User: The target is the relaxosome protein TraM from Enterobacterales: MPRQNVYMKQKTIDGIRQIVDMRREEGATASDANISSVCSEMLELGMRVYLNAKNKKASDAEAGEDVFQSSLFEEVVKSRMASQEILALMFSLQDIKSDSRNNYDKLIDSLKEKTDLRVKKVLNRE
The starting design is an 84-residue minibinder: SADETTETMIPVAMPLELAISLTRSLPEGDRRTLHRQLTETLAIVDEAFSKDVPEQLILFSAVNRRAEGIIRILREVGRRERAQ

Predicted complex (target, then binder):
């Protein structure tokens, strides 16, 4: 990972530290939440906002919301892919494969009510 | 688009729910660890469903970080299983 030295205002450094502290209170490890990792994430988000605004021809007052929407879509796609990888890895484990209770279709059927409730919650929120 | 994002957001929860159920078949240590991590991750997904876009972005970024941690744990569990 390349390294760059940058000057930052104290207010910016304080904000980065606040985010690190909040994430550690939520259970993040030091390797997952530190000054370097939070800076990298904030810079990536800022670059997405800036570049998308330039591509949208500086459209009206909702330009910032459009950038947040496209960034959200990317994160949601990543989350969907990661959740599917987690499930695939779970089924790759012998302890899980050998348990006859772990039939995918039966498990899906058992969760149908919870799934229907989540769909209603999301649609009613909008 | 907001509709496309909503359609993509809904299926995130089901694999996590299935994974939580599957933890019942794991040895006690791995079961406890993965059940906790999966449950906390799903709770963030559920929280995001009631938020507006800026907060949803923050919450799904957290989901991604936690999911990567879970993937690392699962790969370690699998490696230990194969070494037996």
């Amino acid at each position: 990972m390349p390294r760059q030295n940058v000057y930052m205002k104290q207010k910016t450094i304080d904000g980065i530290r606040q985010i690190v502290d909040m994430r550690r209170e939520e259970g993040a490890t030091a390797s997952d939440a530190n000054i370097s990792s939070v800076c990298s994430e904030m810079l990536e988000l800022g670059m997405r906002v800036y570049l998308n605004a330039k591509n949208k021809k500086a459209s009206d007052a909702e330009a910032g919301e459009d950038v947040f929407q496209s960034s959200l879509f990317e994160e949601v796609v990543k989350s969907r892919m990661a959740s599917q990888e987690i499930l695939a890895l779970m089924f790759s484990l012998q302890d899980i494969k050998s348990d006859s209770r772990n039939n995918y279709d039966k498990l899906i059927d058992s969760l149908k009510e919870k799934t229907d409730l989540r769909v209603k919650k999301v649609l009613n929120r909008e | 688009s907001a509709d496309e994002t909503t359609e993509t957001m809904i299926p995130v929860a089901m694999p996590l729910e299935l994974a939580i159920s599957l933890t019942r078949s794991l040895p006690e240590g791995d079961r406890r660890t993965l059940h906790r991590q999966l449950t906390e991750t799903l709770a963030i997904v559920d929280e995001a469903f009631s938020k507006d876009v800026p907060e949803q972005l923050i919450l799904f970024s957290a989901v991604n970080r936690r999911a990567e941690g879970i993937i690392r744990i699962l790969r370690e569990v699998g490696r230990r299983e194969r070494a037996q």
How does it sit?

Model: All structures and binding outcomes here are computed predictions, not measurements. The binder's first and third helices lie along a largely helical target surface, mostly from Phe68 to Ile96. The first helix and part of the second also reach the stretch around target Arg118. This design is our initial reference.

User: Binder Thr8, in the first helix, rests against target Val76, Val77 and Arg80. Should T8A be considered a downgrade?

Model: No, it is predicted to be a lateral move. Alanine only grazes target Phe73 and Val76, so threonine's contacts appear dispensable. The reference stays.

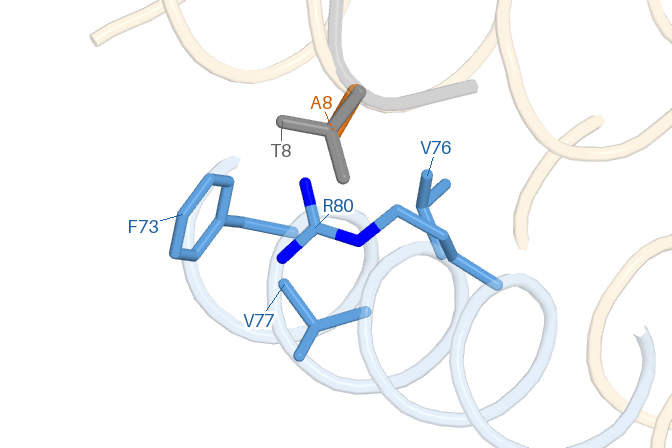
T8A near target Phe73, Val76, Val77 and Arg80, with the old side chain gray, the new one orange and target residues blue. These views use one predicted model apiece and draw its polar contacts as dashes; the text follows the consensus of the predictions, so the two can differ.

User: Binder Ser61, in the third helix, just brushes target Glu41 and Glu75. Does S61E raise, lower or preserve binding?

Model: It preserves predicted binding. Glutamate lies against target Glu75, where added contact may offset repulsion between like charges. It is not carried forward.

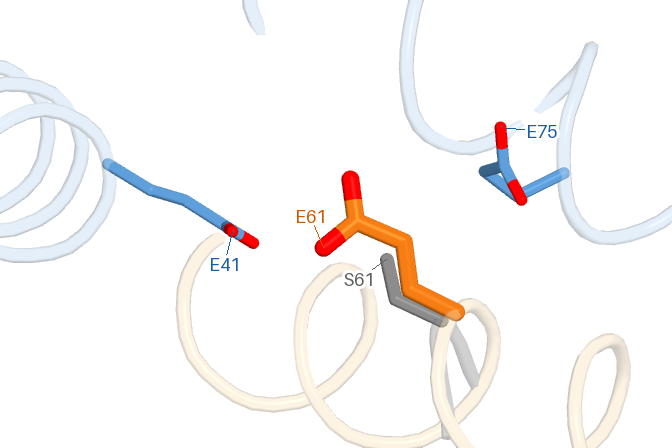
S61E near target Glu41 and Glu75.

User: Binder Arg66, on that same helix, only skims target Glu26. Is R66S a good or bad idea?

Model: A bad idea, as predicted binding drops sharply. Serine makes no lasting contact, and the binder moves, losing its grip on target Gln69, Leu72 and Phe73. Arginine's faint contact doesn't explain so large an effect.

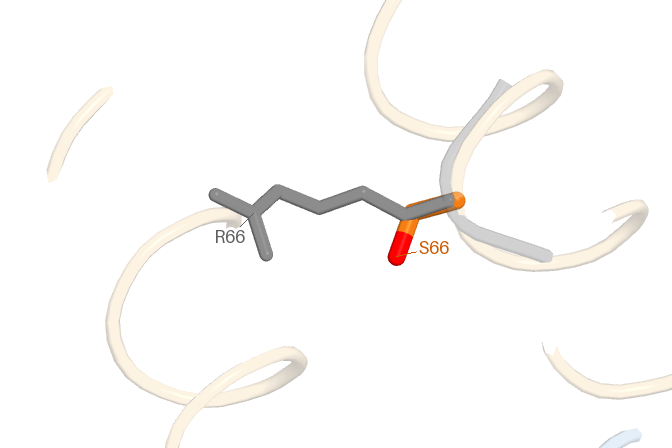
R66S, with the old binder laid onto the new pose and no target residue close enough to draw.

User: Binder Pro15, in the first helix, touches target Ser83, Gln84 and Leu87. Could P15L give a tighter hold?

Model: No, the modelled hold stays similar. Leucine keeps target Ser83 and Leu87 but loses Gln84, suggesting that extra hydrophobic bulk adds little here. The reference is unchanged.

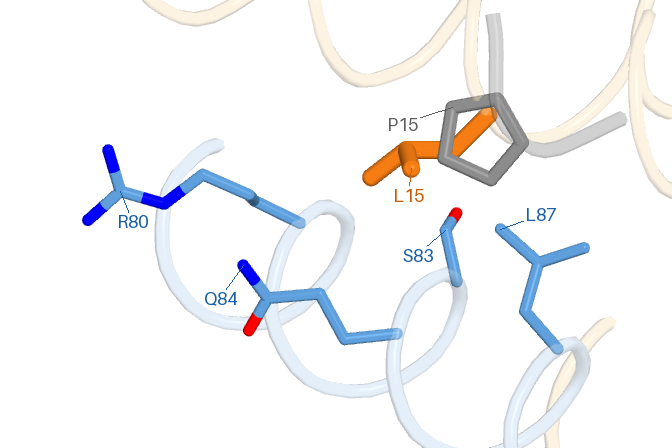
P15L near target Ser83, Gln84 and Leu87.

User: Next door, binder Leu16 leans on target Ser83. Would binding suffer with L16D?

Model: Yes, it is predicted to suffer greatly. Aspartate finds no stable partner, and the binder settles differently, losing contacts with target Gln69, Leu72 and Phe73. A charge replacing a hydrophobic side chain may disturb the helix or its seating.

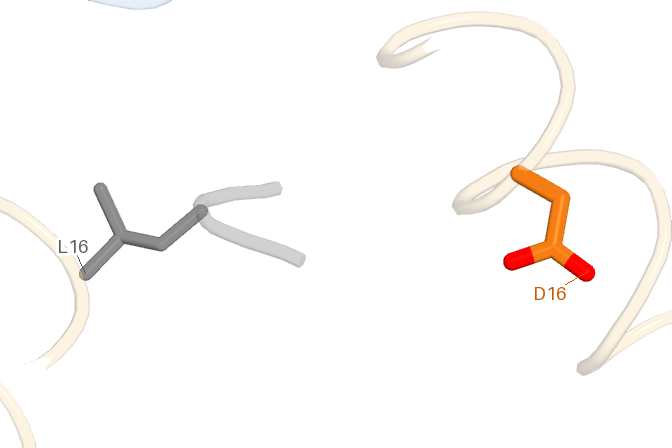
L16D, with the old binder laid onto the new pose and no target residue within drawing range.

User: Binder Phe49, in the second helix, sits against target Arg118 and Val122. Is F49L a downgrade?

Model: No, essentially a sideways step in the predictions. Leucine reaches both residues, so the aromatic ring seems unnecessary. The reference keeps phenylalanine.

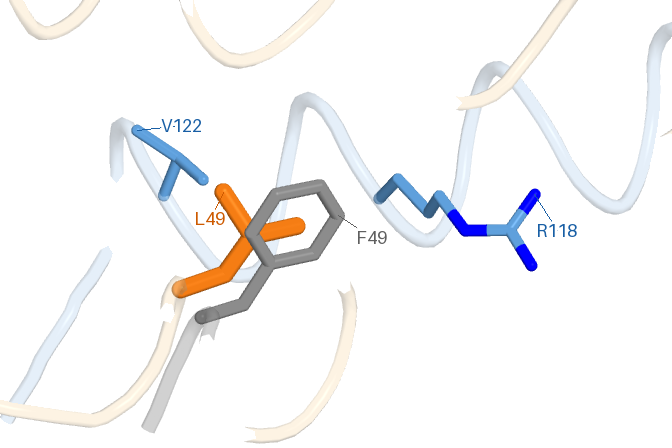
F49L near target Arg118 and Val122.

User: Binder Val12, in the first helix, meets target Ser79 and Arg80. Does V12T raise, lower or preserve binding?

Model: Computed binding is preserved. Threonine keeps both contacts, probably because it has nearly valine's shape, but it is not adopted.

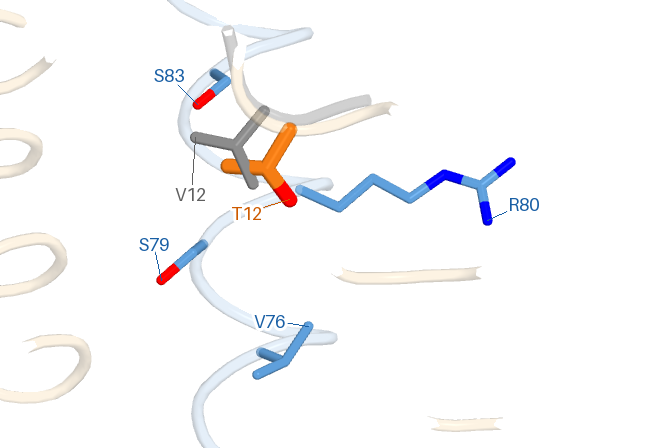
V12T near target Ser79 and Arg80.

User: Binder Leu74, in the third helix, nestles against target Ile86, Leu89 and Met90. L74M: good idea or bad?

Model: Neither, really, as predicted binding holds steady. Methionine covers the same residues and presumably suits this greasy patch equally well. The starting design remains the reference.

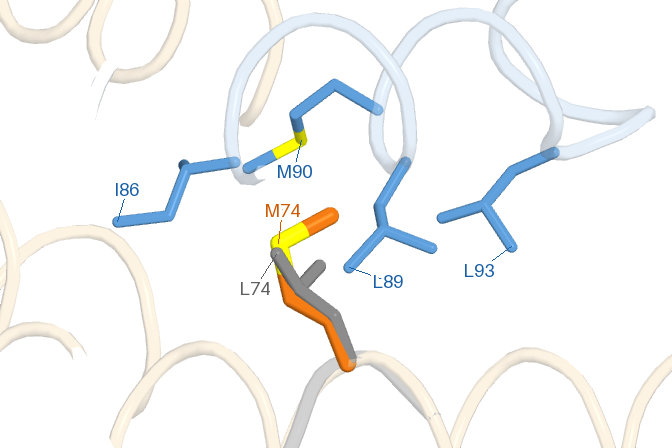
L74M near target Ile86, Leu89 and Met90, with the old binder laid onto the new pose.

User: Binder Asp46, in the second helix, forms a salt bridge with target Arg118. Could D46E tighten the hold?

Model: Yes, a tighter hold is predicted, and this mutant becomes the reference. Glutamate itself makes no consistent target contact in this model. The first helix gains contacts with target Arg118, Val119 and Val122 while giving up some with Phe73 and Val76. That rearrangement may help, but the cause is unclear.

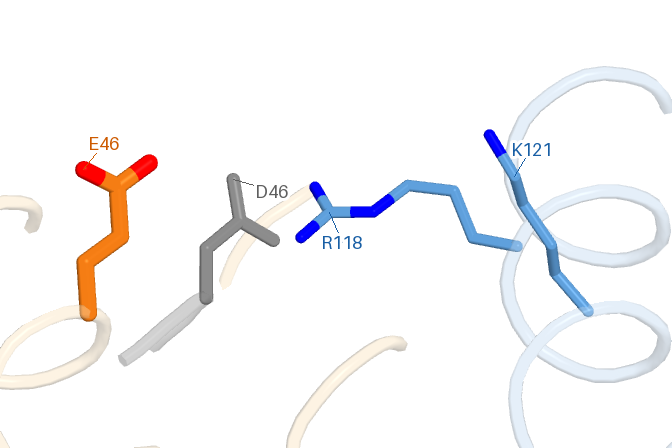
D46E near target Arg118 and Lys121.

User: Binder Val53, in the third helix, tucks against target Phe68, Gln69 and Leu72. Would adding V53K hurt binding?

Model: Yes, modelled binding suffers. Of those three, lysine keeps only Leu72. A long, charged side chain probably fits this largely hydrophobic spot less well than compact valine.

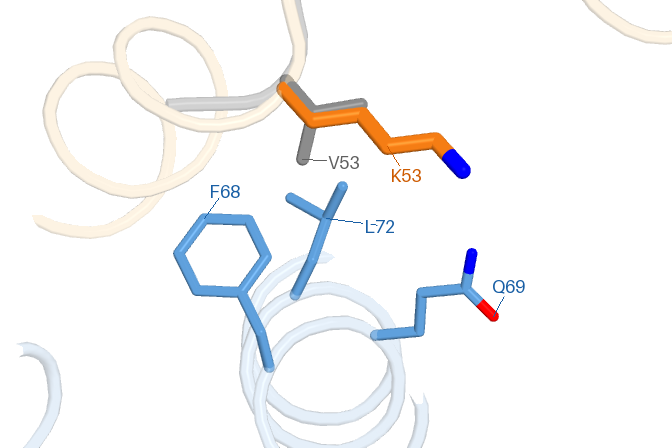
V53K near target Phe68, Gln69 and Leu72, with the old binder laid onto the new pose.

User: In the reference, binder Met9 of the first helix touches target Leu72 and Val76. Is M9I a downgrade?

Model: Yes, a predicted downgrade. Isoleucine loses both contacts. Although hydrophobic, it is shorter and branched, and likely lacks methionine's reach.

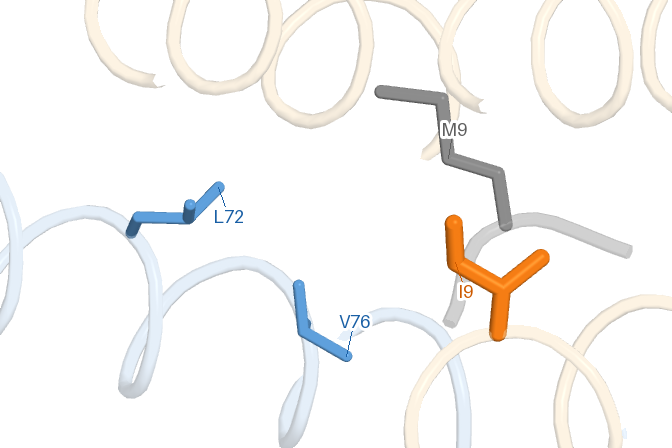
M9I near target Leu72 and Val76.

User: Binder Arg75, in the third helix, pairs with target Glu85 in a salt bridge. Does R75E raise, lower or preserve binding?

Model: It lowers predicted binding drastically. The mutant cannot be placed reliably on the target, so its contacts are unknown. Reversing the charge plausibly turns attraction to target Glu85 into repulsion.

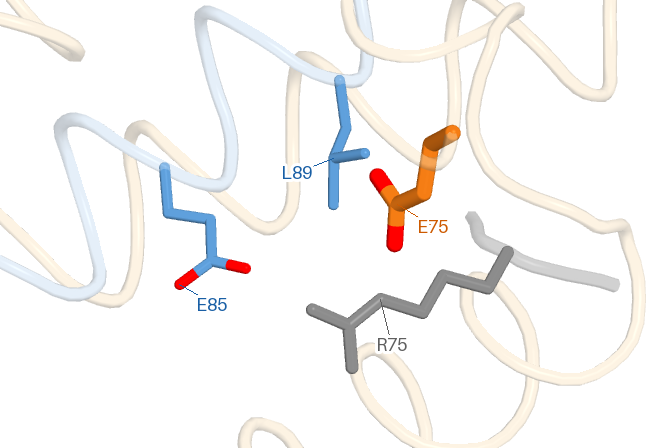
R75E near target Glu85 and Leu89, with the mutant laid onto the earlier design's pose.

User: Binder Leu22, in the first helix, fits among target Met90, Phe91, Ile96 and Asn102. Is L22M a good or bad idea?

Model: A bad idea, since computed binding drops. Methionine keeps those partners and adds target Leu107, but first-helix contacts with target Arg118, Val119 and Val122 are lost. Leucine's shape may seat the helix better.

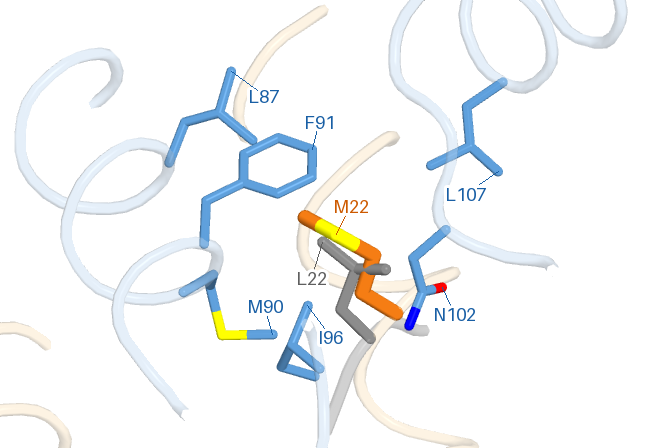
L22M near target Met90, Phe91, Ile96, Asn102 and Leu107.

User: Back to binder Val12, beside target Ser79 and Arg80. Could V12W give a tighter hold?

Model: No, the predicted hold is looser. Tryptophan adds contacts with target Val76 and Val77, including a hydrogen bond to the Val76 backbone, but other first-helix residues lose touch with target Arg80, Leu87 and Val119. Since threonine is tolerated, bulk is the likely problem.

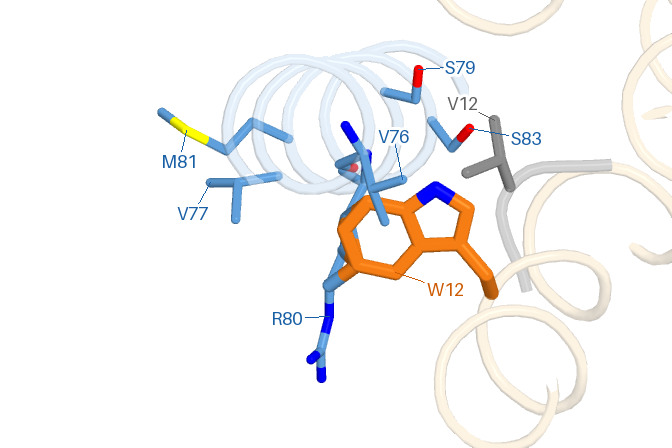
V12W near target Val76, Val77, Ser79 and Arg80.

User: Binder Leu22 still sits among target Met90, Phe91, Ile96 and Asn102. Would binding suffer with L22Y?

Model: Yes, it is expected to suffer. Tyrosine additionally reaches target Leu87 and Leu107, while binder Leu18 loses target Phe91. As with methionine, a longer side chain touches more yet may displace its neighbors.

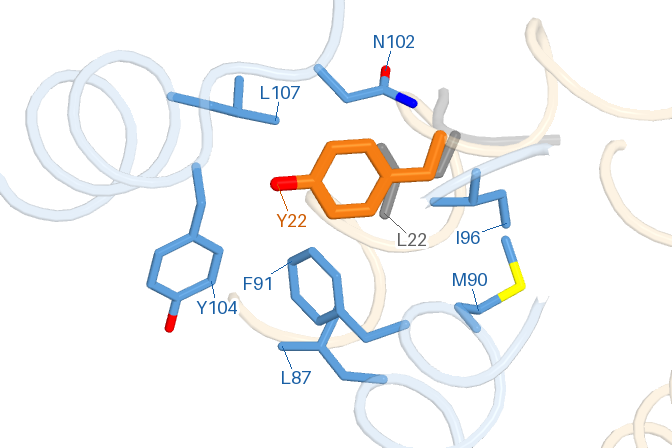
L22Y near target Leu87, Met90, Phe91, Ile96, Asn102 and Leu107.

User: In the reference, binder Pro15 touches target Ser83 and Leu87. Should P15N be considered a downgrade?

Model: No, it is a predicted upgrade and becomes the reference. Asparagine keeps both contacts and hydrogen-bonds to target Ser83. Leucine also replaces proline, with no gain on the starting design, so the new hydrogen bond is a likelier explanation than removing proline.

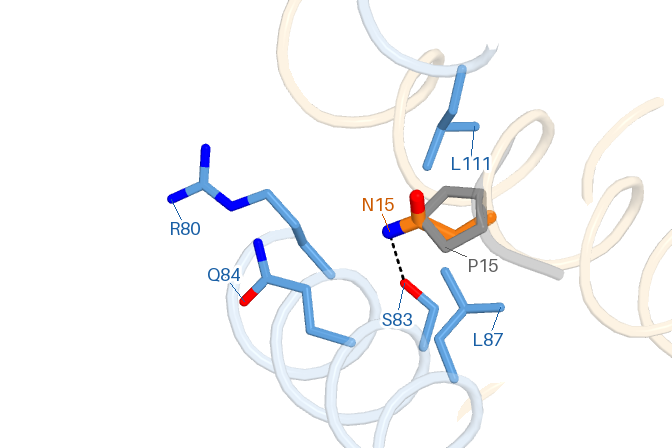
P15N near target Ser83 and Leu87.

User: Which design is best overall?

Model: The one carrying D46E and P15N, predicted to bind far better than the start. Its interface is modelled with confidence, and here binder Glu46 does form a salt bridge with target Arg118.

Its sequence is: SADETTETMIPVAMNLELAISLTRSLPEGDRRTLHRQLTETLAIVEEAFSKDVPEQLILFSAVNRRAEGIIRILREVGRRERAQ

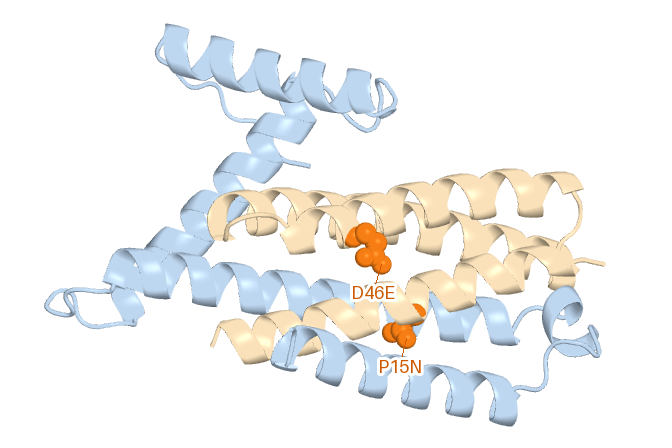
The final complex, with the target pale blue, the binder pale orange and the changed side chains as orange spheres.

User: So what does this target want from a binder?

Model: The predictions favor hydrophobic side chains of the right shape along the first and third helices. Binder Met9 reaches target Leu72 and Val76, binder Val53 fits by target Phe68, and binder Leu22 suits the pocket around target Met90 and Phe91. Leucine or methionine serves at binder position 74, and position 12 prefers something small, such as valine or threonine.

Among polar residues, they favor binder Asn15 facing target Ser83, binder Arg75 facing target Glu85, and glutamate over aspartate at binder position 46. Binder Leu16 and Arg66 are worth keeping despite their sparse contacts, while positions 8, 49 and 61 tolerate the substitutions tried.

The predictions disfavor aspartate at binder position 16, lysine at 53, charge reversal at 75, shorter side chains at 9 or 66, and bulky or longer ones at 12 or 22, even when these touch more of the target.